Mutating a minibinder against a Lactococcus DUF1643 protein

The target is a DUF1643 domain-containing protein from Lactococcus. The site centres on a beta strand near its N-terminus and takes in the neighbouring loops and part of a helix. Nothing here is measured in a lab: a prediction model supplies the structures, and its rating of each interface decides the outcome.

The target sequence: MSKIKYPSFVMRVISYHVFPVVFEENNCSFVRNKLDIYLDNKNSTKTMIIIMMNPSDADDKLSDLTTNRVLNYACGKYKKVIVFNVLPFYSSQSKKISKKLQNICPGTIEKFLDTNIACIEENIKLVDETTDIFLATGYPSSDIKEIQDMFENQLQELYKILINKDIQVFENTKGYISQKGTTYHPLYVKNGLLKESEKKLRFNNVIKLS

The starting binder, 72 residues long: MEILRDNKDGLITIKAPILDEDGKPTDKTVTAKVPPLSSDDGEWKIVKAKARPKSKDGIALLEIEYIRDFRS

Modelled complex:
Amino acid sequence: MSKIKYPSFVMRVISYHVFPVVFEENNCSFVRNKLDIYLDNKNSTKTMIIIMMNPSDADDKLSDLTTNRVLNYACGKYKKVIVFNVLPFYSSQSKKISKKLQNICPGTIEKFLDTNIACIEENIKLVDETTDIFLATGYPSSDIKEIQDMFENQLQELYKILINKDIQVFENTKGYISQKGTTYHPLYVKNGLLKESEKKLRFNNVIKLS
Amino acid sequence: MEILRDNKDGLITIKAPILDEDGKPTDKTVTAKVPPLSSDDGEWKIVKAKARPKSKDGIALLEIEYIRDFRS
Repeated sequence: MSKIKYPSFVMRVISYHVFPVVFEENNCSFVRNKLDIYLDNKNSTKTMIIIMMNPSDADDKLSDLTTNRVLNYACGKYKKVIVFNVLPFYSSQSKKISKKLQNICPGTIEKFLDTNIACIEENIKLVDETTDIFLATGYPSSDIKEIQDMFENQLQELYKILINKDIQVFENTKGYISQKGTTYHPLYVKNGLLKESEKKLRFNNVIKLS
Repeated sequence: MEILRDNKDGLITIKAPILDEDGKPTDKTVTAKVPPLSSDDGEWKIVKAKARPKSKDGIALLEIEYIRDFRS
């Protein structure tokens, strides 16, 4: 239904998908670990890494509202945006993830999760002063305990990866950390206009104010 | 990576190198079928494929890079 195109300032997109090698029925063919987006910006060499909850799509070959909010924020500030997610499974709503996973072997699910975290770790290890890291995961709306546990377990692994990194977050009227201990997702922002918070996070049991 | 075409079911048959622990290609390969990606505003191309077979469970994953260019 929704056909949301990439903004006109996007030059190139690279989507990193993962499939099981086995020929069997492949209901997880829409597993995405990473999305590289190159912007038409001749004034900056900076890269934006953003980590959100999971890939959202009505059609995984197009952009979506969340991604375009991030891209509109990044326009004029960054030359490249790298999108990661805590969970790599495509779903328009986090509460529908459990249905997509019903017929997939738990070992395969675990391998998808491990591969996703490893992909994030490899990229975070290479971060330097030209790269800003944004954390904007939200918390899944699913009331299914298995999905909540999966998200929380993967989020804890992500937090370990981000130790001693300066983490930027988007401004929200209720602060920058929710009652569930997560940063706010880009769709949680009223009016759809993202603004970087003056506060930064640093995971070391101490919240560092800038 | 080598693309081997298969028109029978709309999937793309590819031949991809198997990587070692350091991420370097070995001389071994795997053949697999993966979907093409297409959309109303353009076509995605497969530009890279690699495999990391292993695990005690026998589960191997194929990693595919799809690219979309908006400007020439």

The binder's last strand lies alongside the target's strand, with backbone hydrogen bonds running from binder Ala60 on target Val21 to binder Phe70 on target Met11. Each variant is made from the best design so far, called the template, and compared with it.

The first variant changes lysine 33 to leucine, valine 34 to isoleucine and leucine 62 to proline. Lys33 has no lasting contact with the target, while Val34 and Leu62 rest on target Phe19, and Leu62 also pairs with its backbone. The variant underperforms badly in silico, and the model cannot place it reliably. Proline is the likeliest cause, since it lacks the amide hydrogen used in strand pairing, though the three mutations are not separated.

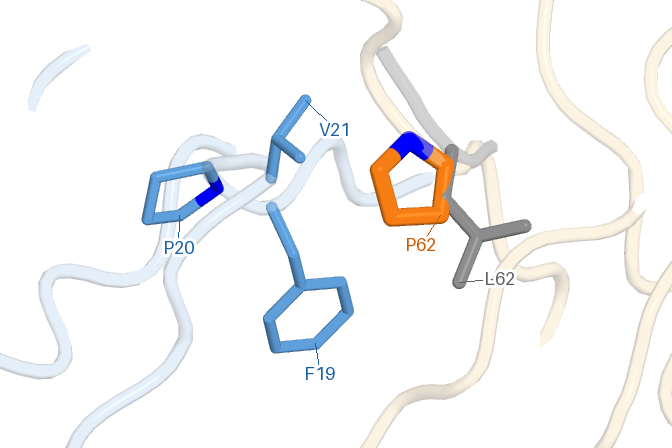
Leucine 62 to proline near target Phe19, Pro20 and Val21, with the old side chain gray, the new one orange and target residues blue. The close-ups each come from a single predicted structure, whose polar contacts are dashed; the text goes by what most predictions agree on, which may be fewer bonds.

Next comes serine 39 to isoleucine, in a binder loop where the serine touches target Lys61 and Leu62. This underperforms in silico. Ile39 finds no steady partner, and neighbouring Asp40 loses its salt bridge to target Lys3. A bulkier, branched side chain may alter how the loop sits.

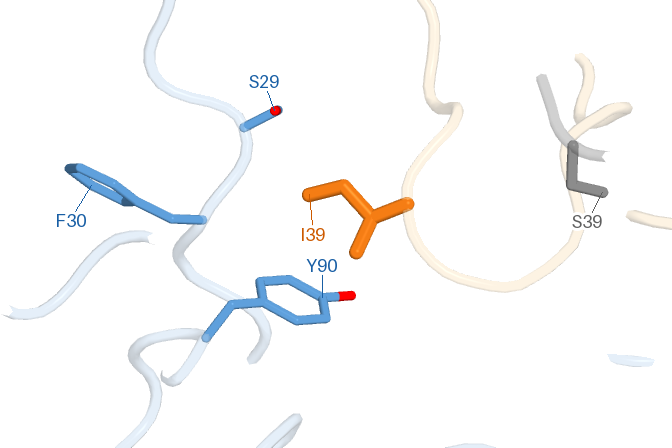
Serine 39 to isoleucine with target Ser29, Phe30 and Tyr90, the old binder overlaid on the new pose.

The third variant combines aspartate 40 to histidine, leucine 61 to histidine and tyrosine 66 to arginine. Asp40 pairs with target Lys3, Tyr66 lies on target His17, and Leu61 sits between target Val18 and the helix residues Lys111, Phe112 and Thr115. In silico it underperforms by a wide margin, with no dependable placement on the target. A polar histidine probably suits Leu61's largely hydrophobic niche poorly, but the other mutations may contribute.

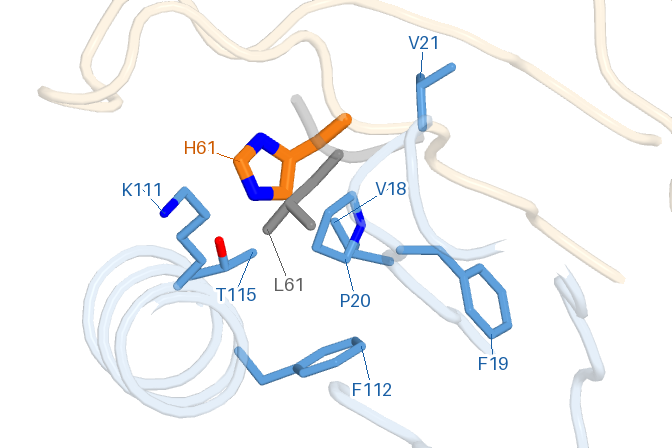
Leucine 61 to histidine with target Val18, Phe19, Pro20, Val21, Lys111, Phe112 and Thr115.

Serine 38 to lysine alters a loop residue that only grazes target Lys61. The computed result is about the same, so the template stays. Lys38 makes equally marginal contact, which suggests that little depends on this side chain.

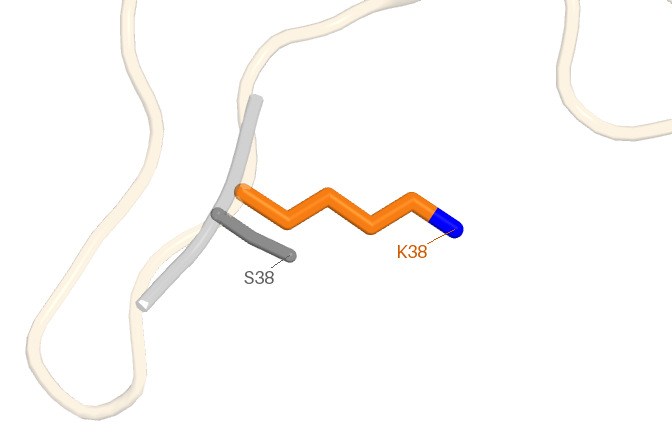
Serine 38 to lysine, with no target residue near enough to draw.

The fifth variant takes lysine 54 to aspartate, glutamate 65 to arginine and arginine 68 to phenylalanine. Lys54 brushes target Lys111, Glu65 lies against target Tyr16, and Arg68 pairs with the backbone of target Val13. The combination underperforms in silico. Positions 65 and 68 keep those contacts, Phe68 also reaches target Asp60 and Lys61, and Asp54 has no steady partner. Binder Asp40 switches its salt bridge from target Lys3 to Lys61, and binder Asp57 gains one with target Lys111. These contacts do not clearly explain the decline.

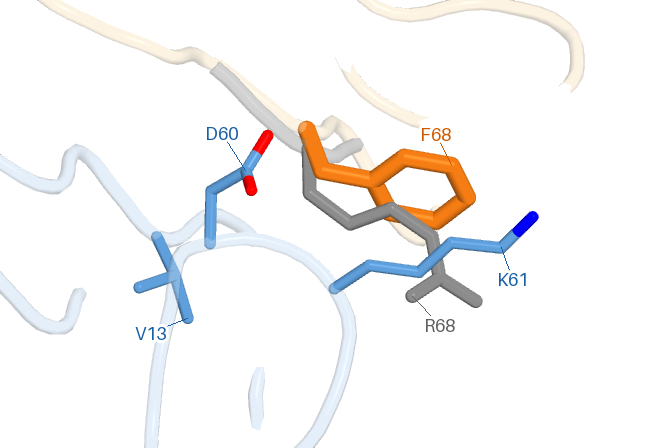
Arginine 68 to phenylalanine with target Val13, Asp60 and Lys61.

Leucine 37 to valine, aspartate 40 to serine and phenylalanine 70 to histidine follow, all in loops. Leu37 touches target His17 and Lys61, Asp40 pairs with target Lys3, and Phe70 nestles among target Tyr6, Val10, Met11 and Val13. This variant underperforms the template in silico. The binder shifts, and none of the new residues holds a contact. Losing a hydrophobic anchor at position 70 is a plausible reason, though it cannot be untangled from the other losses.

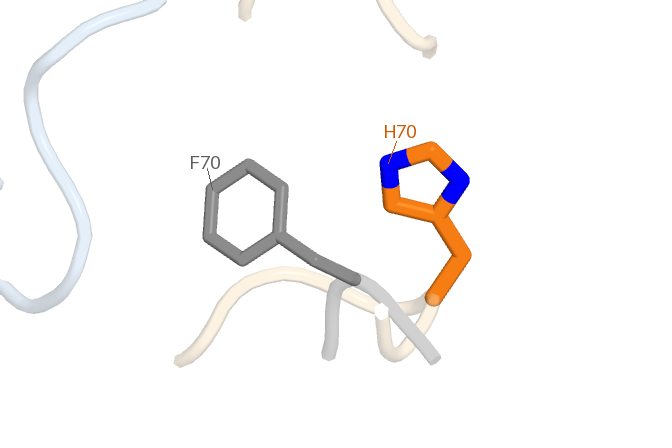
Phenylalanine 70 to histidine, the old binder overlaid on the new pose, with no target residue near enough to draw.

The seventh variant changes isoleucine 67 to glutamate on the pairing strand, where the isoleucine lies against target Arg12 and Ile14. It outperforms in silico and becomes the template. Glu67 still rests on Arg12 and now forms a salt bridge with it, so a negative charge facing this arginine is the likely benefit. The gain comes even though binder Asp69 loses its own bridge to Arg12, binder Asp40 leaves target Lys3, and binder Arg71 brings a positive charge close to Arg12.

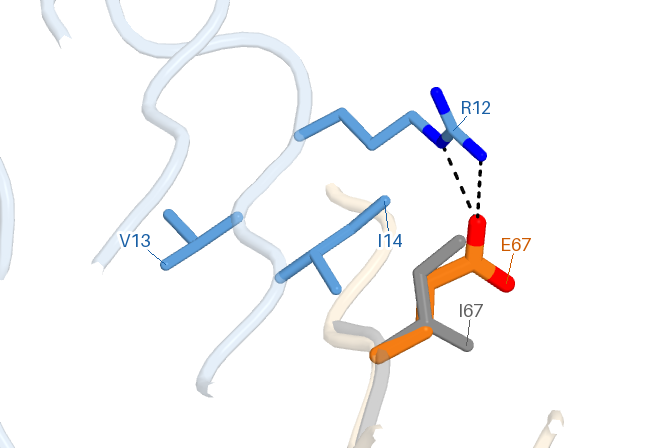
Isoleucine 67 to glutamate with target Arg12, Val13 and Ile14.

With Glu67 in place, the next variant adds serine 38 to lysine, tryptophan 44 to phenylalanine and arginine 68 to leucine. Ser38 skims target Lys61. Trp44, in a loop, touches target Val13 and Ser15 and hydrogen bonds to the Lys61 backbone, while Arg68 pairs with Val13. The variant outperforms in silico, and all three mutations are carried forward.

Phe44 stays on target Val13, Leu68 keeps the backbone pairing, and Lys38 has no steady contact. The binder's loop leaves target Lys61 and Leu62 and engages the target's N-terminal segment: binder Asp40 touches Lys3, and binder Asp41 touches Lys5 and hydrogen bonds to the Tyr6 backbone. Smaller hydrophobic residues around Val13 may allow this rearrangement. Lys38 makes little difference alone in the fourth variant, which points toward the other two mutations without singling out either.

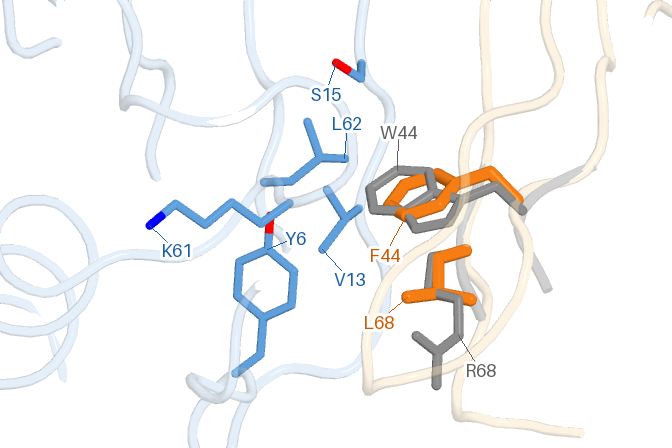
Tryptophan 44 to phenylalanine and arginine 68 to leucine with target Tyr6, Val13, Ser15, Lys61 and Leu62.

Alanine 60 to leucine falls just before the binder's pairing strand, where the alanine touches target Val21 and bonds to its backbone. In silico, it underperforms the new template. Leu60 still touches Val21, but its backbone pairs with target Phe19 and the binder sits differently. The larger side chain may not fit the original alignment of the strands.

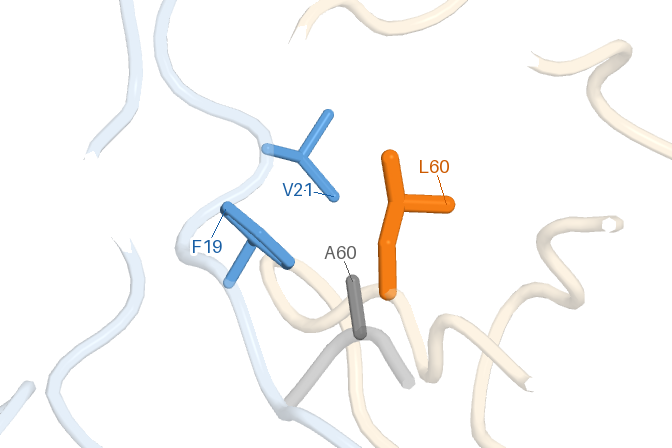
Alanine 60 to leucine with target Phe19 and Val21, the old binder overlaid on the new pose.

The tenth variant is isoleucine 64 to valine. This strand residue pairs with the backbone of target His17 and leans on target Phe19. The prediction is essentially unchanged, and the mutation is not kept. Valine preserves both interactions and also favors strands, so isoleucine's extra carbon appears dispensable.

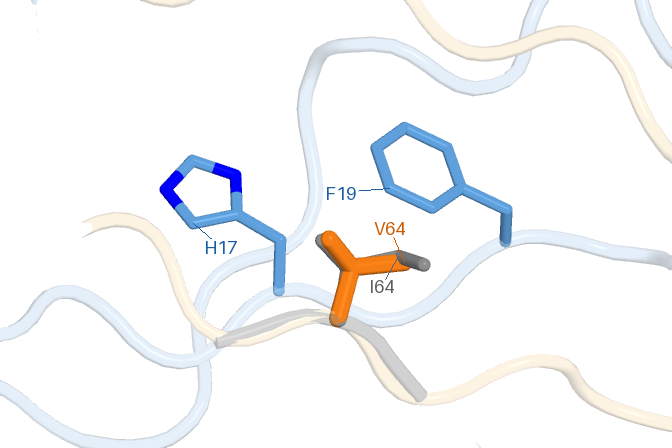
Isoleucine 64 to valine with target His17 and Phe19.

Phenylalanine 70 to leucine replaces the ring that now sits against target Tyr6, Val10 and Met11. The variant comes out about level in silico, and the template keeps Phe70. Leucine retains those contacts and the backbone bond to Met11, while binder Leu68 gains a contact with Tyr6. This patch seems to accept hydrophobic bulk whether or not it is aromatic.

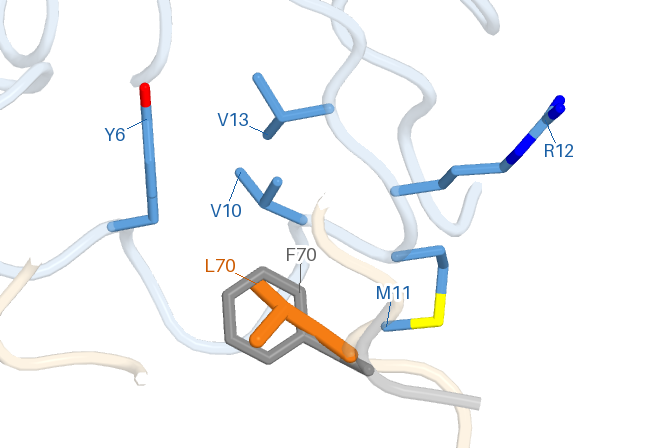
Phenylalanine 70 to leucine with target Tyr6, Val10, Met11, Arg12 and Val13.

The twelfth variant joins proline 25 to glutamate, aspartate 40 to proline and isoleucine 64 to valine. Pro25 is a loop residue with no steady target contact, Asp40 touches target Lys3, and Ile64 meets target His17 and Phe19. It roughly matches the template in silico and is not adopted. Glu25 stays out of contact, Val64 behaves as before, and Pro40 lies along target Ser2, Lys3, Ile4 and Lys5. Touching more of the target does not necessarily improve a design.

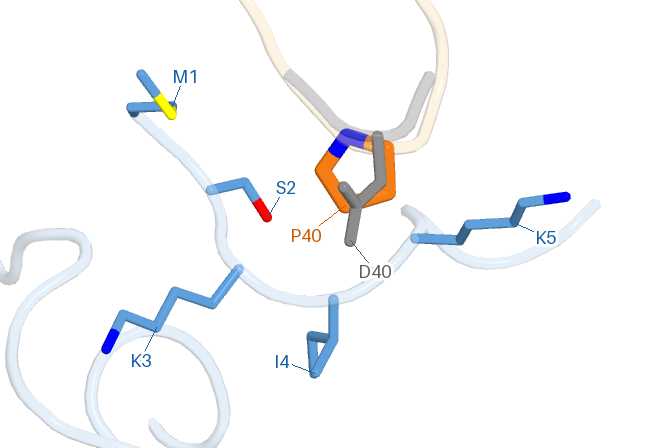
Aspartate 40 to proline with target Met1, Ser2, Lys3, Ile4 and Lys5.

Isoleucine 59 to arginine, phenylalanine 70 to aspartate and arginine 71 to lysine change the loops at both ends of the pairing strand. Ile59 rests on target Cys105, Gly107, Thr108 and Lys111, Phe70 occupies its patch by target Tyr6, and Arg71 touches target Met11. Together they underperform in silico. The binder adopts another pose, with Arg59 against target Val18 and Phe19 and hydrogen bonded to Thr115, while Asp70 and Lys71 lose contact. Aspartate, like histidine earlier, is probably too polar for position 70, although neither is tried alone.

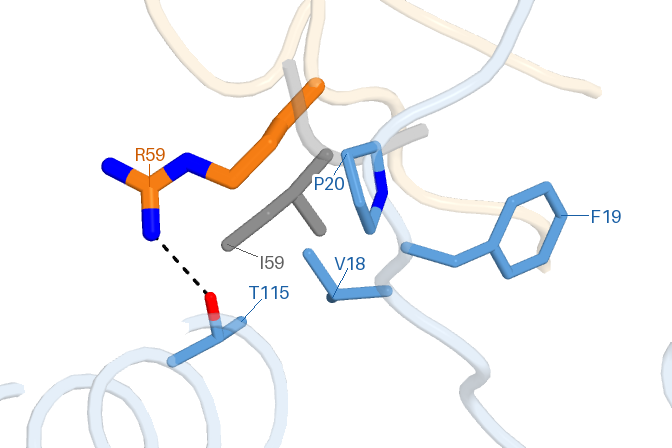
Isoleucine 59 to arginine with target Val18, Phe19, Pro20 and Thr115, the old binder overlaid on the new pose.

The fourteenth variant carries aspartate 40 to proline, lysine 45 to glutamate and lysine 54 to methionine. Asp40 touches target Lys3, while neither Lys45, in a strand, nor Lys54, in a loop, holds a target contact. It underperforms heavily in silico. The binder shifts, Pro40 touches target Lys5, and Glu45 and Met54 remain unengaged. Both ends of the interface loosen, as binder Ala60 no longer rests against target Val21 and binder Phe70 loses its backbone bond to target Met11. Since Pro40 is tolerated in the twelfth variant, the lysine replacements may be acting indirectly through charge or fold, but the contacts do not show how.

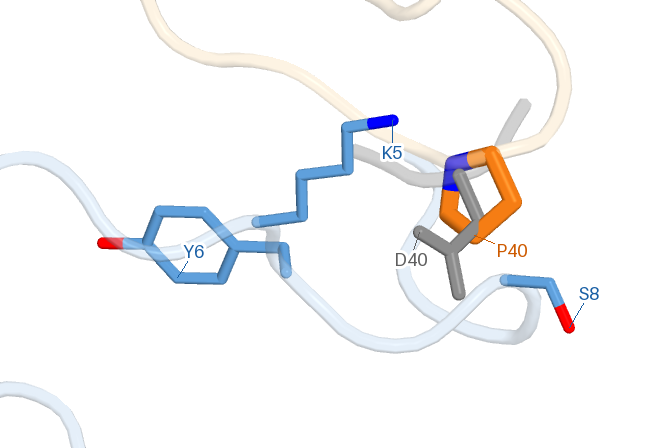
Aspartate 40 to proline with target Lys5, Tyr6 and Ser8, the old binder overlaid on the new pose.

Next are phenylalanine 44 to tyrosine, glutamate 65 to serine and leucine 68 to alanine. Phe44 rests on target Val13, Leu68 pairs with that residue's backbone, and Glu65 touches target Tyr16. In silico, the set underperforms by a large margin. Tyr44 loses Val13, and binder Asp40 and Asp41 let go of the target's N-terminal segment. Ser65 still touches Tyr16, and Ala68 keeps its pairing while meeting target Asp60 and Lys61. Adding a hydroxyl and trimming a leucine may disrupt the hydrophobic packing around Val13, though no single mutation can be blamed.

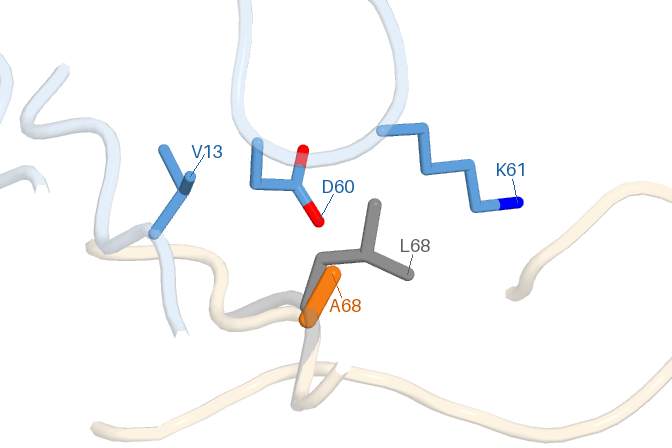
Leucine 68 to alanine with target Val13, Asp60 and Lys61.

Glutamate 63 to phenylalanine changes a strand residue in glancing contact with target His17, Val18 and Thr115. The computed outcome is on a par with the template, which stays. Phe63 settles against Val18 and Thr115, and the contacts do not explain why this added packing brings no gain.

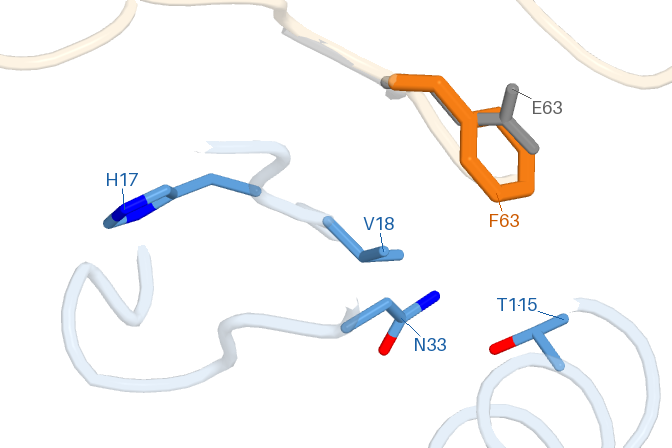
Glutamate 63 to phenylalanine with target His17, Val18, Asn33 and Thr115.

Isoleucine 59 to phenylalanine alters the loop residue lying on target Cys105, Gly107, Thr108 and Lys111, at the start of the helix. The variant underperforms sharply in silico. The binder takes a different pose, with the ring against target Val18, Phe19, Pro20, Thr108, Lys111 and Phe112. That overlaps the niche binder Leu61 fills in the template, so the ring may compete for it. The earlier arginine also ends up by Val18 and Phe19, suggesting that larger residues here draw the binder out of position.

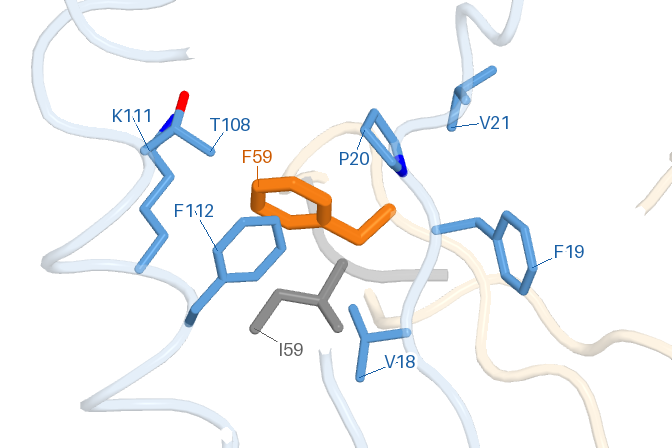
Isoleucine 59 to phenylalanine with target Val18, Phe19, Pro20, Val21, Thr108, Lys111 and Phe112, the old binder overlaid on the new pose.

The best design overall is the eighth variant, which carries serine 38 to lysine, tryptophan 44 to phenylalanine, isoleucine 67 to glutamate and arginine 68 to leucine. It far outperforms the starting binder in silico, and its interface is predicted with confidence.

Its sequence: MEILRDNKDGLITIKAPILDEDGKPTDKTVTAKVPPLKSDDGEFKIVKAKARPKSKDGIALLEIEYELDFRS

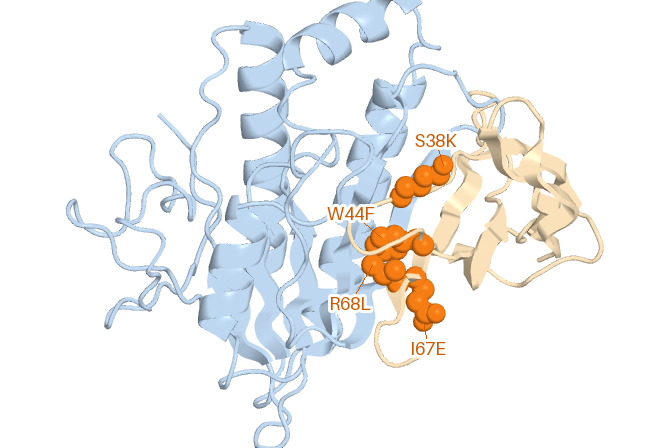
The whole final complex, with the target pale blue, the binder pale orange and the side chains that differ from the start as orange spheres.

For this target, the predictions favor a binder that pairs with the target strand from Met11 to Val21, using the backbone of alternate binder residues from 60 to 70. At the helix end they favor a medium hydrophobic residue at binder position 59, a small alanine at 60 and, probably, leucine at 61. At the other end, position 70 takes phenylalanine or leucine. In between, isoleucine or valine at 64 joins binder Val34, Pro35, Leu62 and Tyr66 around target Phe19, and glutamate at 67 complements target Arg12, the one gain traced to a single mutation. Phe44 and Leu68 are favored together near target Val13, with the binder's loop resting on the target's N-terminal segment.

The predictions argue against extra bulk at binder positions 59 and 60. On the weaker evidence of combined mutations, they also disfavor proline in the pairing strand, polar residues at 61 or 70, tyrosine at 44 alongside alanine at 68, and replacing both Lys45 and Lys54. Keeping the strands aligned appears to matter more than adding contacts, since every variant that moves the binder from its pose underperforms in silico.